Minibinder mutants against a DUF2262 domain-containing protein

The target is a DUF2262 domain-containing protein from Bacteroidales.

Target sequence: MEDKVFGTLSFRFGWTKKEQIRFFDKLYNVRIRTSSLKDELPTEIQQHSYLSFEVEKNTICEKAKILIDNFIDVNKEQISEQLGIQAIENLATLLTPYEVLFFKNGKYAILFQTKWSESDMCILCDGANLKVDEGYILEFEY

Starting binder sequence: SALEERASDTAFYIRIMKVRAAKFKVLVDGGDKIAEPFYNRVMDEIEEFEQLYEELLAAIAAQ

This is the structural model for those sequences.
Amino acid sequence: MEDKVFGTLSFRFGWTKKEQIRFFDKLYNVRIRTSSLKDELPTEIQQHSYLSFEVEKNTICEKAKILIDNFIDVNKEQISEQLGIQAIENLATLLTPYEVLFFKNGKYAILFQTKWSESDMCILCDGANLKVDEGYILEFEY
Amino acid sequence: SALEERASDTAFYIRIMKVRAAKFKVLVDGGDKIAEPFYNRVMDEIEEFEQLYEELLAAIAAQ
């Protein structure tokens, strides 16, 4: 489909396209996805959130990096245990962003996989308020 | 191929949703009534995606 704001979208568990983002000083091809049922279209709220993300994405990703660095530092012992050793390296080697998900309520999230857990993690963005959490909490968003 | 890419994407989402279902299952088993409809929705989505995955595998095999 063609969307006025998102551009060309394919339906794959929501309306999707690919986009590059910079995260931890690396470029990643991520999925841009709307929280849409089969036969729904992206809403005006989702379109507005996407436009805001596109303007602010470098700042949002830098803030996300700070929050993730702090999360890893606070949970260092547990994460080291789950990896089997203090793997150490560059923290960016432990995370892979894969998606930016836009909810109907105007929030959006950056989703990433980690090497220390099968559970994905997210940065949930509610206006200027960013939060690191496990990916399952996104099921409470609409 | 496009079919193989769709199947890979579907398998990835099933895996993620199953991990989330396990988290909700713990909450529901502990008596969290607020989590129950979310657990049920996630389980319904897994079933739908598993059916789609099987259809994609059948289509790939028929090529």

All structures and changes in binding described here are computed predictions, not measurements.

1. R6->G + R15->Q leaves predicted binding essentially unchanged from the starting design, which is the first template (the best design so far). Both positions lie on binder helix 1, at the margin of the interface. R6 only brushes target R12, and glycine keeps no lasting contact. R15 grazes target Q113, while the glutamine grazes target E118 instead. Neither arginine appears to contribute much, and the template stays as it is.

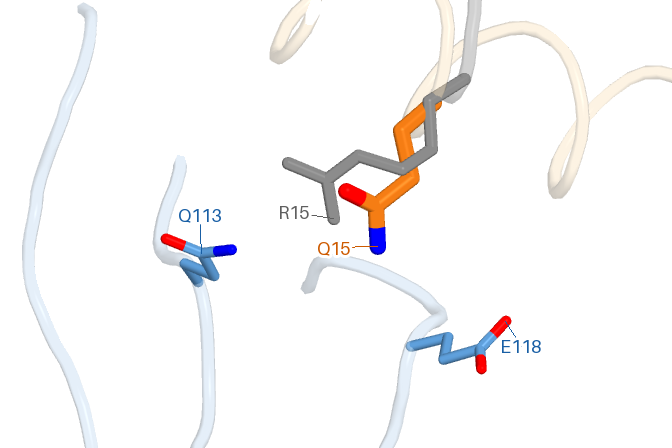
Binder R15->Q beside target Q113 and E118, with the old side chain in gray, the new one in orange and target residues in blue. Throughout, dashed lines are the polar contacts of just the one model drawn; the text goes by what most predictions agree on, which may be fewer bonds.

2. With F12->V + R15->L, the modelled interface deteriorates sharply. In the template, binder F12 on helix 1 rests against target Y98 and Q113, whereas the mutant cannot be placed reliably on the target. Valine has less reach than phenylalanine and is less suited to a helix. Since position 15 accepts glutamine in mutant 1, loss of the ring is the likelier cause, though the replacements are not tested separately.

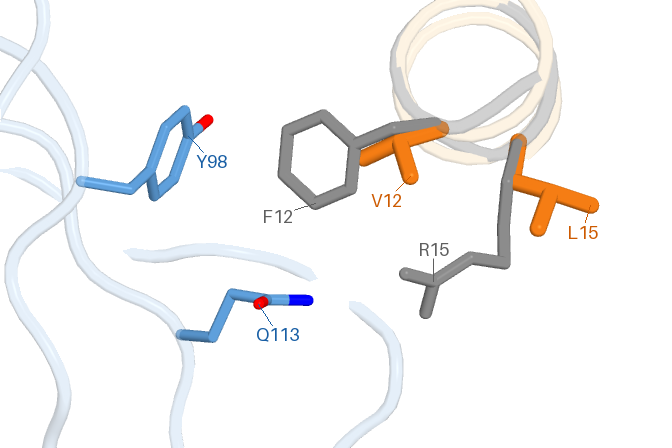
Binder F12->V + R15->L overlaid on the template's pose, with target Y98 and Q113.

3. R15->V + R20->E is predicted to bind far worse. Binder R20, on helix 1, forms salt bridges with target D120 and E139 and lies against G135 and Y136, while binder R15 is peripheral. No dependable binding arrangement emerges for the mutant. Glutamate at position 20 would put a negative charge beside the acidic side chains that arginine pairs with, so repulsion is a plausible explanation.

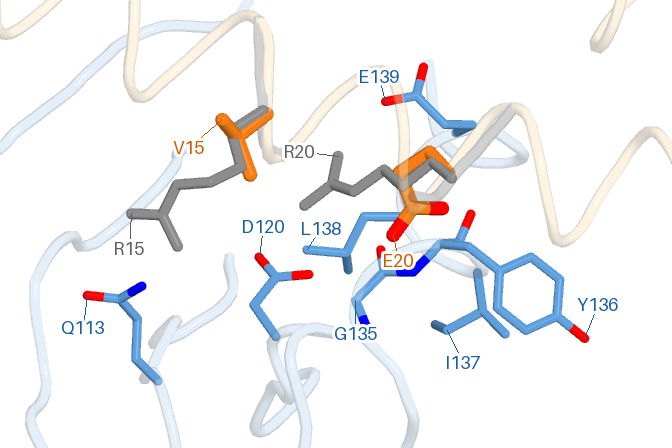
Binder R15->V + R20->E laid onto the template's pose, with target residues including Q113, D120, Y136 and E139.

4. F38->A + R41->M, both on binder helix 2, is inferior by the score. F38 packs against target E139 and F140, which alanine scarcely reaches. R41 forms a salt bridge with target E139 and a hydrogen bond to its backbone, whereas the uncharged methionine makes no persistent contact. Nonpolar packing and polar pairing go together, so the cost cannot be assigned to either alone.

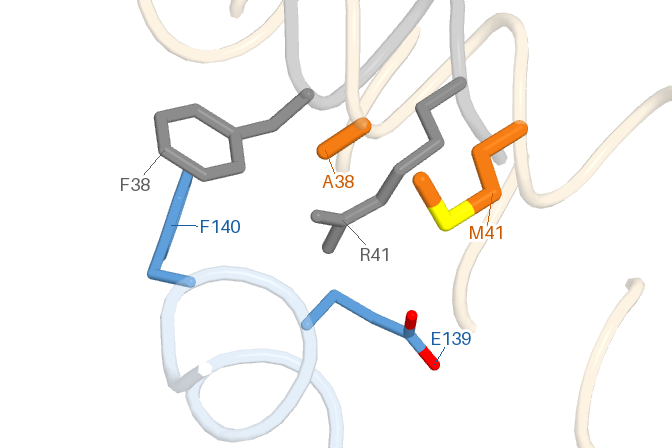
Binder F38->A + R41->M next to target E139 and F140.

5. Predicted binding is greatly reduced for F12->V + E45->V. Binder E45, on helix 2, sits near target E139, so removing its negative charge could in principle ease a repulsion. The mutant has no well-defined position on the target, however, and any such benefit is hidden. As in mutant 2, suspicion falls on removing the ring that covers target Y98 and Q113.

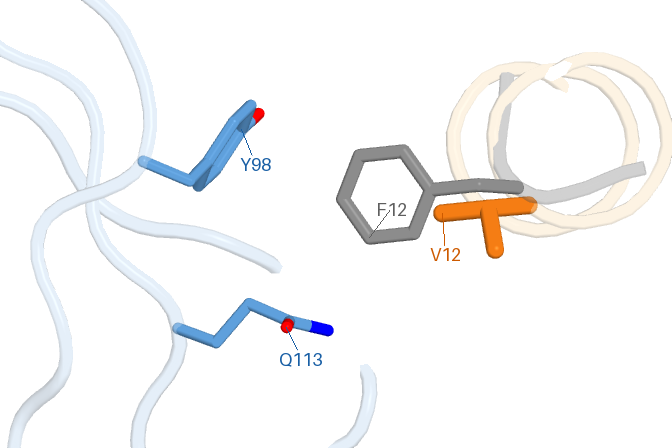
Binder F12->V superimposed on the template's pose, near target Y98 and Q113.

6. E5->W + R20->H is about level with the template by the score. Near the start of binder helix 1, tryptophan lies against target R12 and K18, which E5 only skims. Histidine at position 20 exchanges the salt bridges to target D120 and E139 for hydrogen bonds, keeps the packing against G135, Y136 and E139, and adds a hydrogen bond to the Y136 backbone. This acidic site therefore seems able to accept histidine, although opposing effects of the two replacements could be cancelling. The mutant is not carried forward.

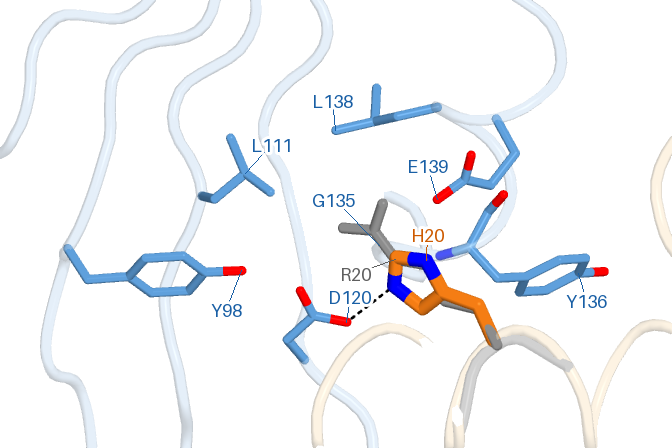
Binder R20->H among target residues including D120, G135, Y136 and E139.

7. F12->L + R41->I is predicted to destabilize the complex severely, leaving no trustworthy bound model. Leucine is hydrophobic and suits a helix, but lacks the flat face that binder F12 presents to target Y98 and Q113. Isoleucine cannot reproduce the polar bonds from binder R41 to target E139. Both losses may matter, though the milder result of mutant 4, which also lacks R41, suggests a role for the ring.

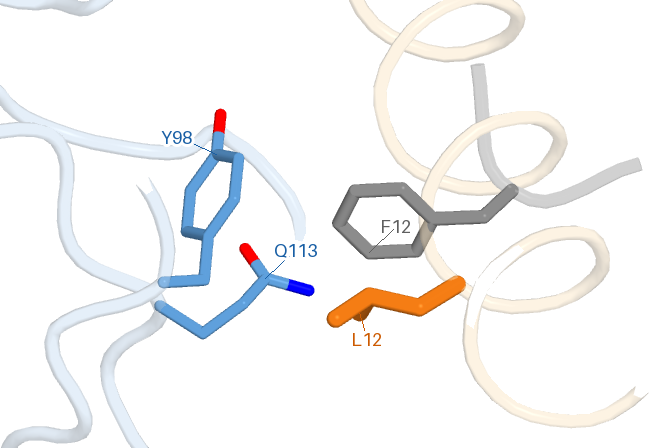
Binder F12->L with target Y98 and Q113.

8. With R20->H + F24->L, the modelled interface improves greatly. Binder H20 hydrogen-bonds to target D120 and E139 in place of the arginine's salt bridges and still lies against G135, Y136 and E139. One helical turn along, L24 meets the same target residues as F24 does, namely Y136, E139 and F140. Elsewhere, binder A35 gains contact with target F140, while binder V19 loses target E118 and binder L52 loses target F13. These contacts do not readily explain so large a gain. The smaller side chains may seat better together, and comparison with mutant 6 points to L24 or the pairing, but neither replacement is tested alone. This mutant becomes the template.

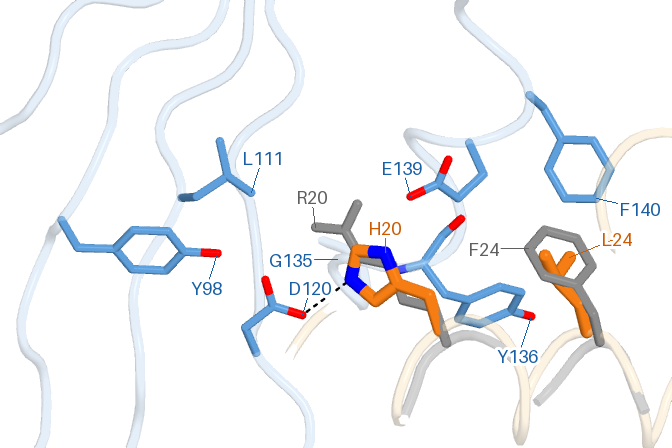
Binder R20->H + F24->L with target residues including D120, Y136, E139 and F140.

9. I16->E + L27->Y is far inferior to the new template by the score, and its placement is uncertain. Binder I16, in the middle of helix 1, packs against target D120, so glutamate would bring like charges together. Binder L27 only just reaches target Y136 and F140, where a bulkier tyrosine might crowd the fit. Either effect could account for the result.

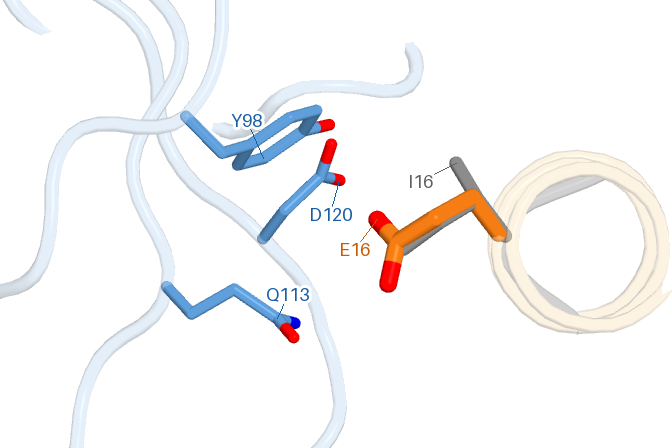
Binder I16->E overlaid on the template's pose, with target Y98, Q113 and D120.

10. For Y13->L + R41->H, predicted binding is sharply reduced. Binder Y13, on helix 1, packs against target F13 and E99 and hydrogen-bonds to target R31 and E99. Leucine offers neither the ring nor the hydroxyl. Histidine at position 41 is shorter than arginine and usually neutral, so it probably cannot maintain the salt bridge with target E139. The mutant yields no reliable complex in which to check either loss.

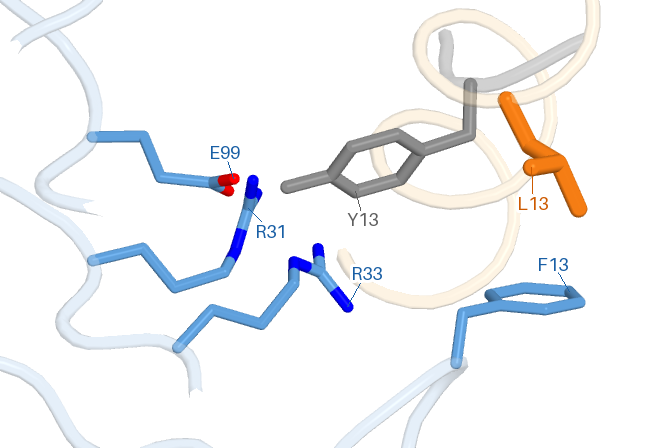
Binder Y13->L beside target F13, R31, R33 and E99.

11. I16->H + A35->L is predicted to bind much worse, with no settled binding mode. Histidine puts a polar ring where binder I16 lays an aliphatic side chain against target D120. On helix 2, binder A35 already reaches target F140 with just a methyl group, so there may be no room for leucine. A poor steric fit at either site is plausible.

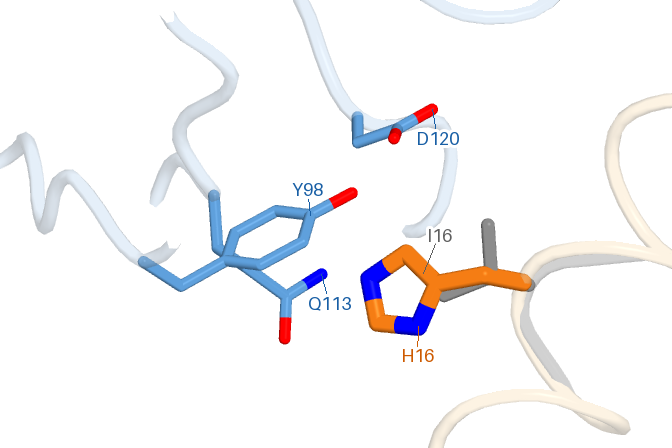
Binder I16->H laid onto the template's pose, near target Y98, Q113 and D120.

12. K23->R + F49->Y makes the modelled interface deteriorate markedly. Binder K23, on helix 1, forms a salt bridge with target E134 and lies along Y136, while binder F49, on helix 2, touches target F13. Both replacements are conservative, yet the mutant cannot be positioned with confidence. The broader arginine head or the added hydroxyl may be hard to accommodate, but the contacts do not settle the cause.

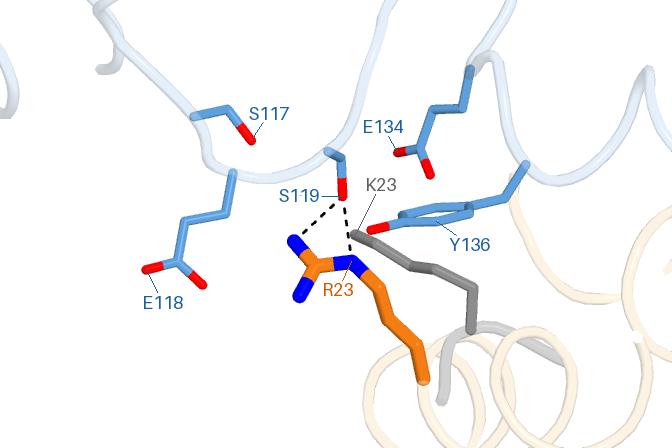
Binder K23->R with target residues including S119, E134 and Y136.

13. A35->P + R41->E is predicted to destabilize the complex strongly, and no convincing bound structure results. Glutamate reverses the charge with which binder R41 pairs with target E139, probably turning attraction into repulsion. Proline may also alter the backbone early in helix 2, where binder A35 meets target F140.

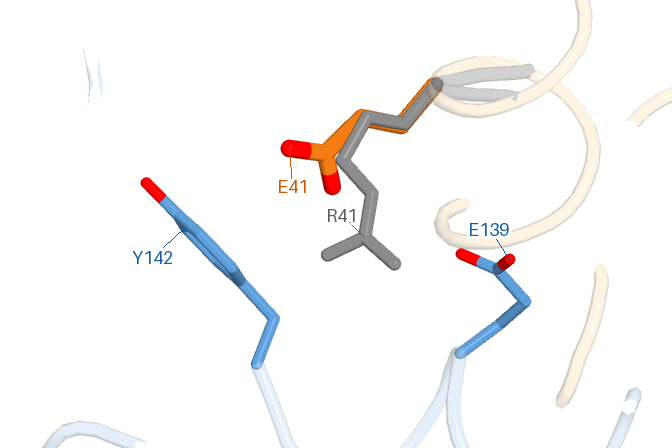
Binder R41->E superimposed on the template's pose, with target E139 and Y142.

14. With F12->I + K23->M, predicted binding is reduced by a wide margin and the binder's position is unresolved. Methionine could preserve some of the packing of binder K23 against target Y136, but not its salt bridge with E134. Isoleucine removes the ring facing target Y98 and Q113. Valine, leucine and isoleucine at position 12 all accompany large losses, which suggests a need for the aromatic side chain, although each comes with a second replacement.

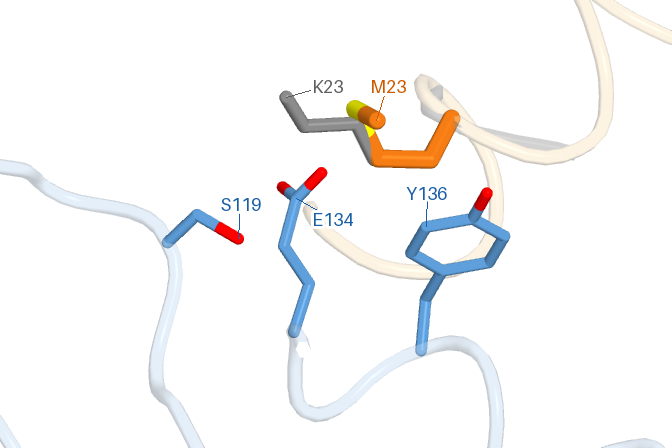
Binder K23->M overlaid on the template's pose, beside target S119, E134 and Y136.

15. I34->Y + V42->A is much inferior by the score and lacks a credible docked arrangement. Binder I34, in the loop between the helices, makes only glancing contact with target F140, and tyrosine may be too large there. Alanine shortens binder V42 on helix 2, which may remove its packing against target E139. The two effects cannot be separated.

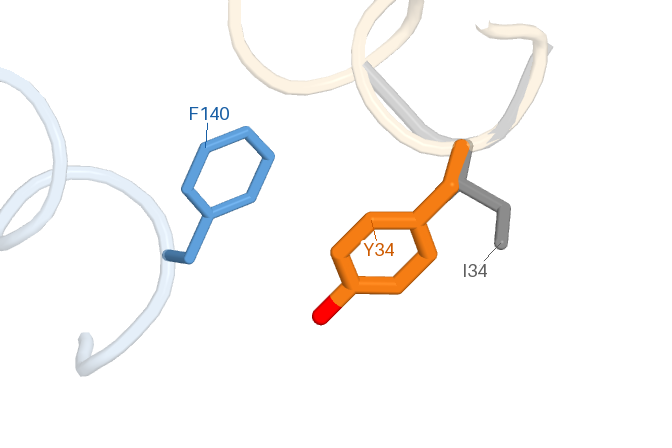
Binder I34->Y laid onto the template's pose, next to target F140.

16. M17->K + F49->A is predicted to bind better. Binder M17, on helix 1, has no consistent contact with the target, whereas lysine packs against target E139 and forms a salt bridge with it. Alanine at position 49 still touches target F13, so a ring is not required for that contact. Binder V19 also regains target E118, and binder L52 regains target F13. The new charge pair is an appealing explanation, but the smaller residue at 49 may also let helix 2 sit closer. Both replacements enter the template.

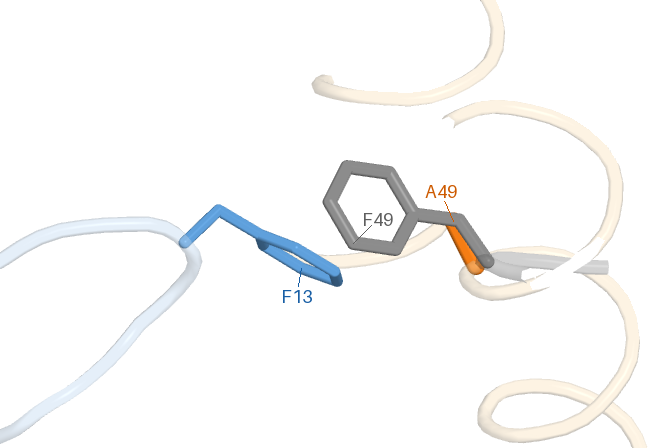
Binder F49->A beside target F13.

The best design overall is mutant 16, which carries M17->K + R20->H + F24->L + F49->A. It is predicted to bind far better than the starting design, and its interface is modelled with confidence.

Final binder sequence: SALEERASDTAFYIRIKKVHAAKLKVLVDGGDKIAEPFYNRVMDEIEEAEQLYEELLAAIAAQ

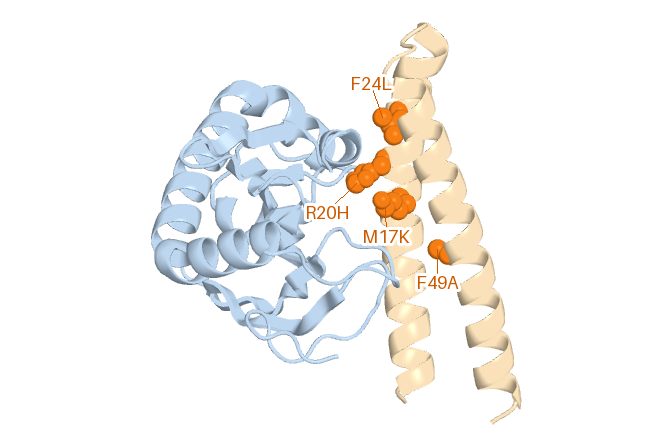
The whole final complex, with the target in pale blue, the binder in pale orange and the side chains that differ from the start as orange spheres.

The predictions favor a binder that meets the target's acidic residues with positive charges and hydrogen-bonding groups: K17 and R41 for target E139, H20 for target D120 and E139, and K23 for target E134. Around these they favor nonpolar packing, with binder I16 against target Y98 and D120, binder L24, A35 and F38 against target F140, and binder V42 against target E139. Earlier on helix 1, the best design keeps aromatic F12 against target Y98 and Q113, and D9 paired with target R12 and R31. Target F13 is covered by binder T10, Y13, A49 and L52, with a small residue sufficing at 49. Binder positions 6 and 15 appear less demanding.

The predictions disfavor acidic residues at binder positions 16, 20 and 41, aliphatic substitutes for the rings at 12 and 13, and removal of K23 or R41. Added bulk at binder positions 27, 34, 35 or 49 and trimming at 38 or 42 also occur only in inferior mutants. Because every mutant pairs two replacements, these preferences are inferences, best supported where the pattern recurs, as it does for binder F12 and R41.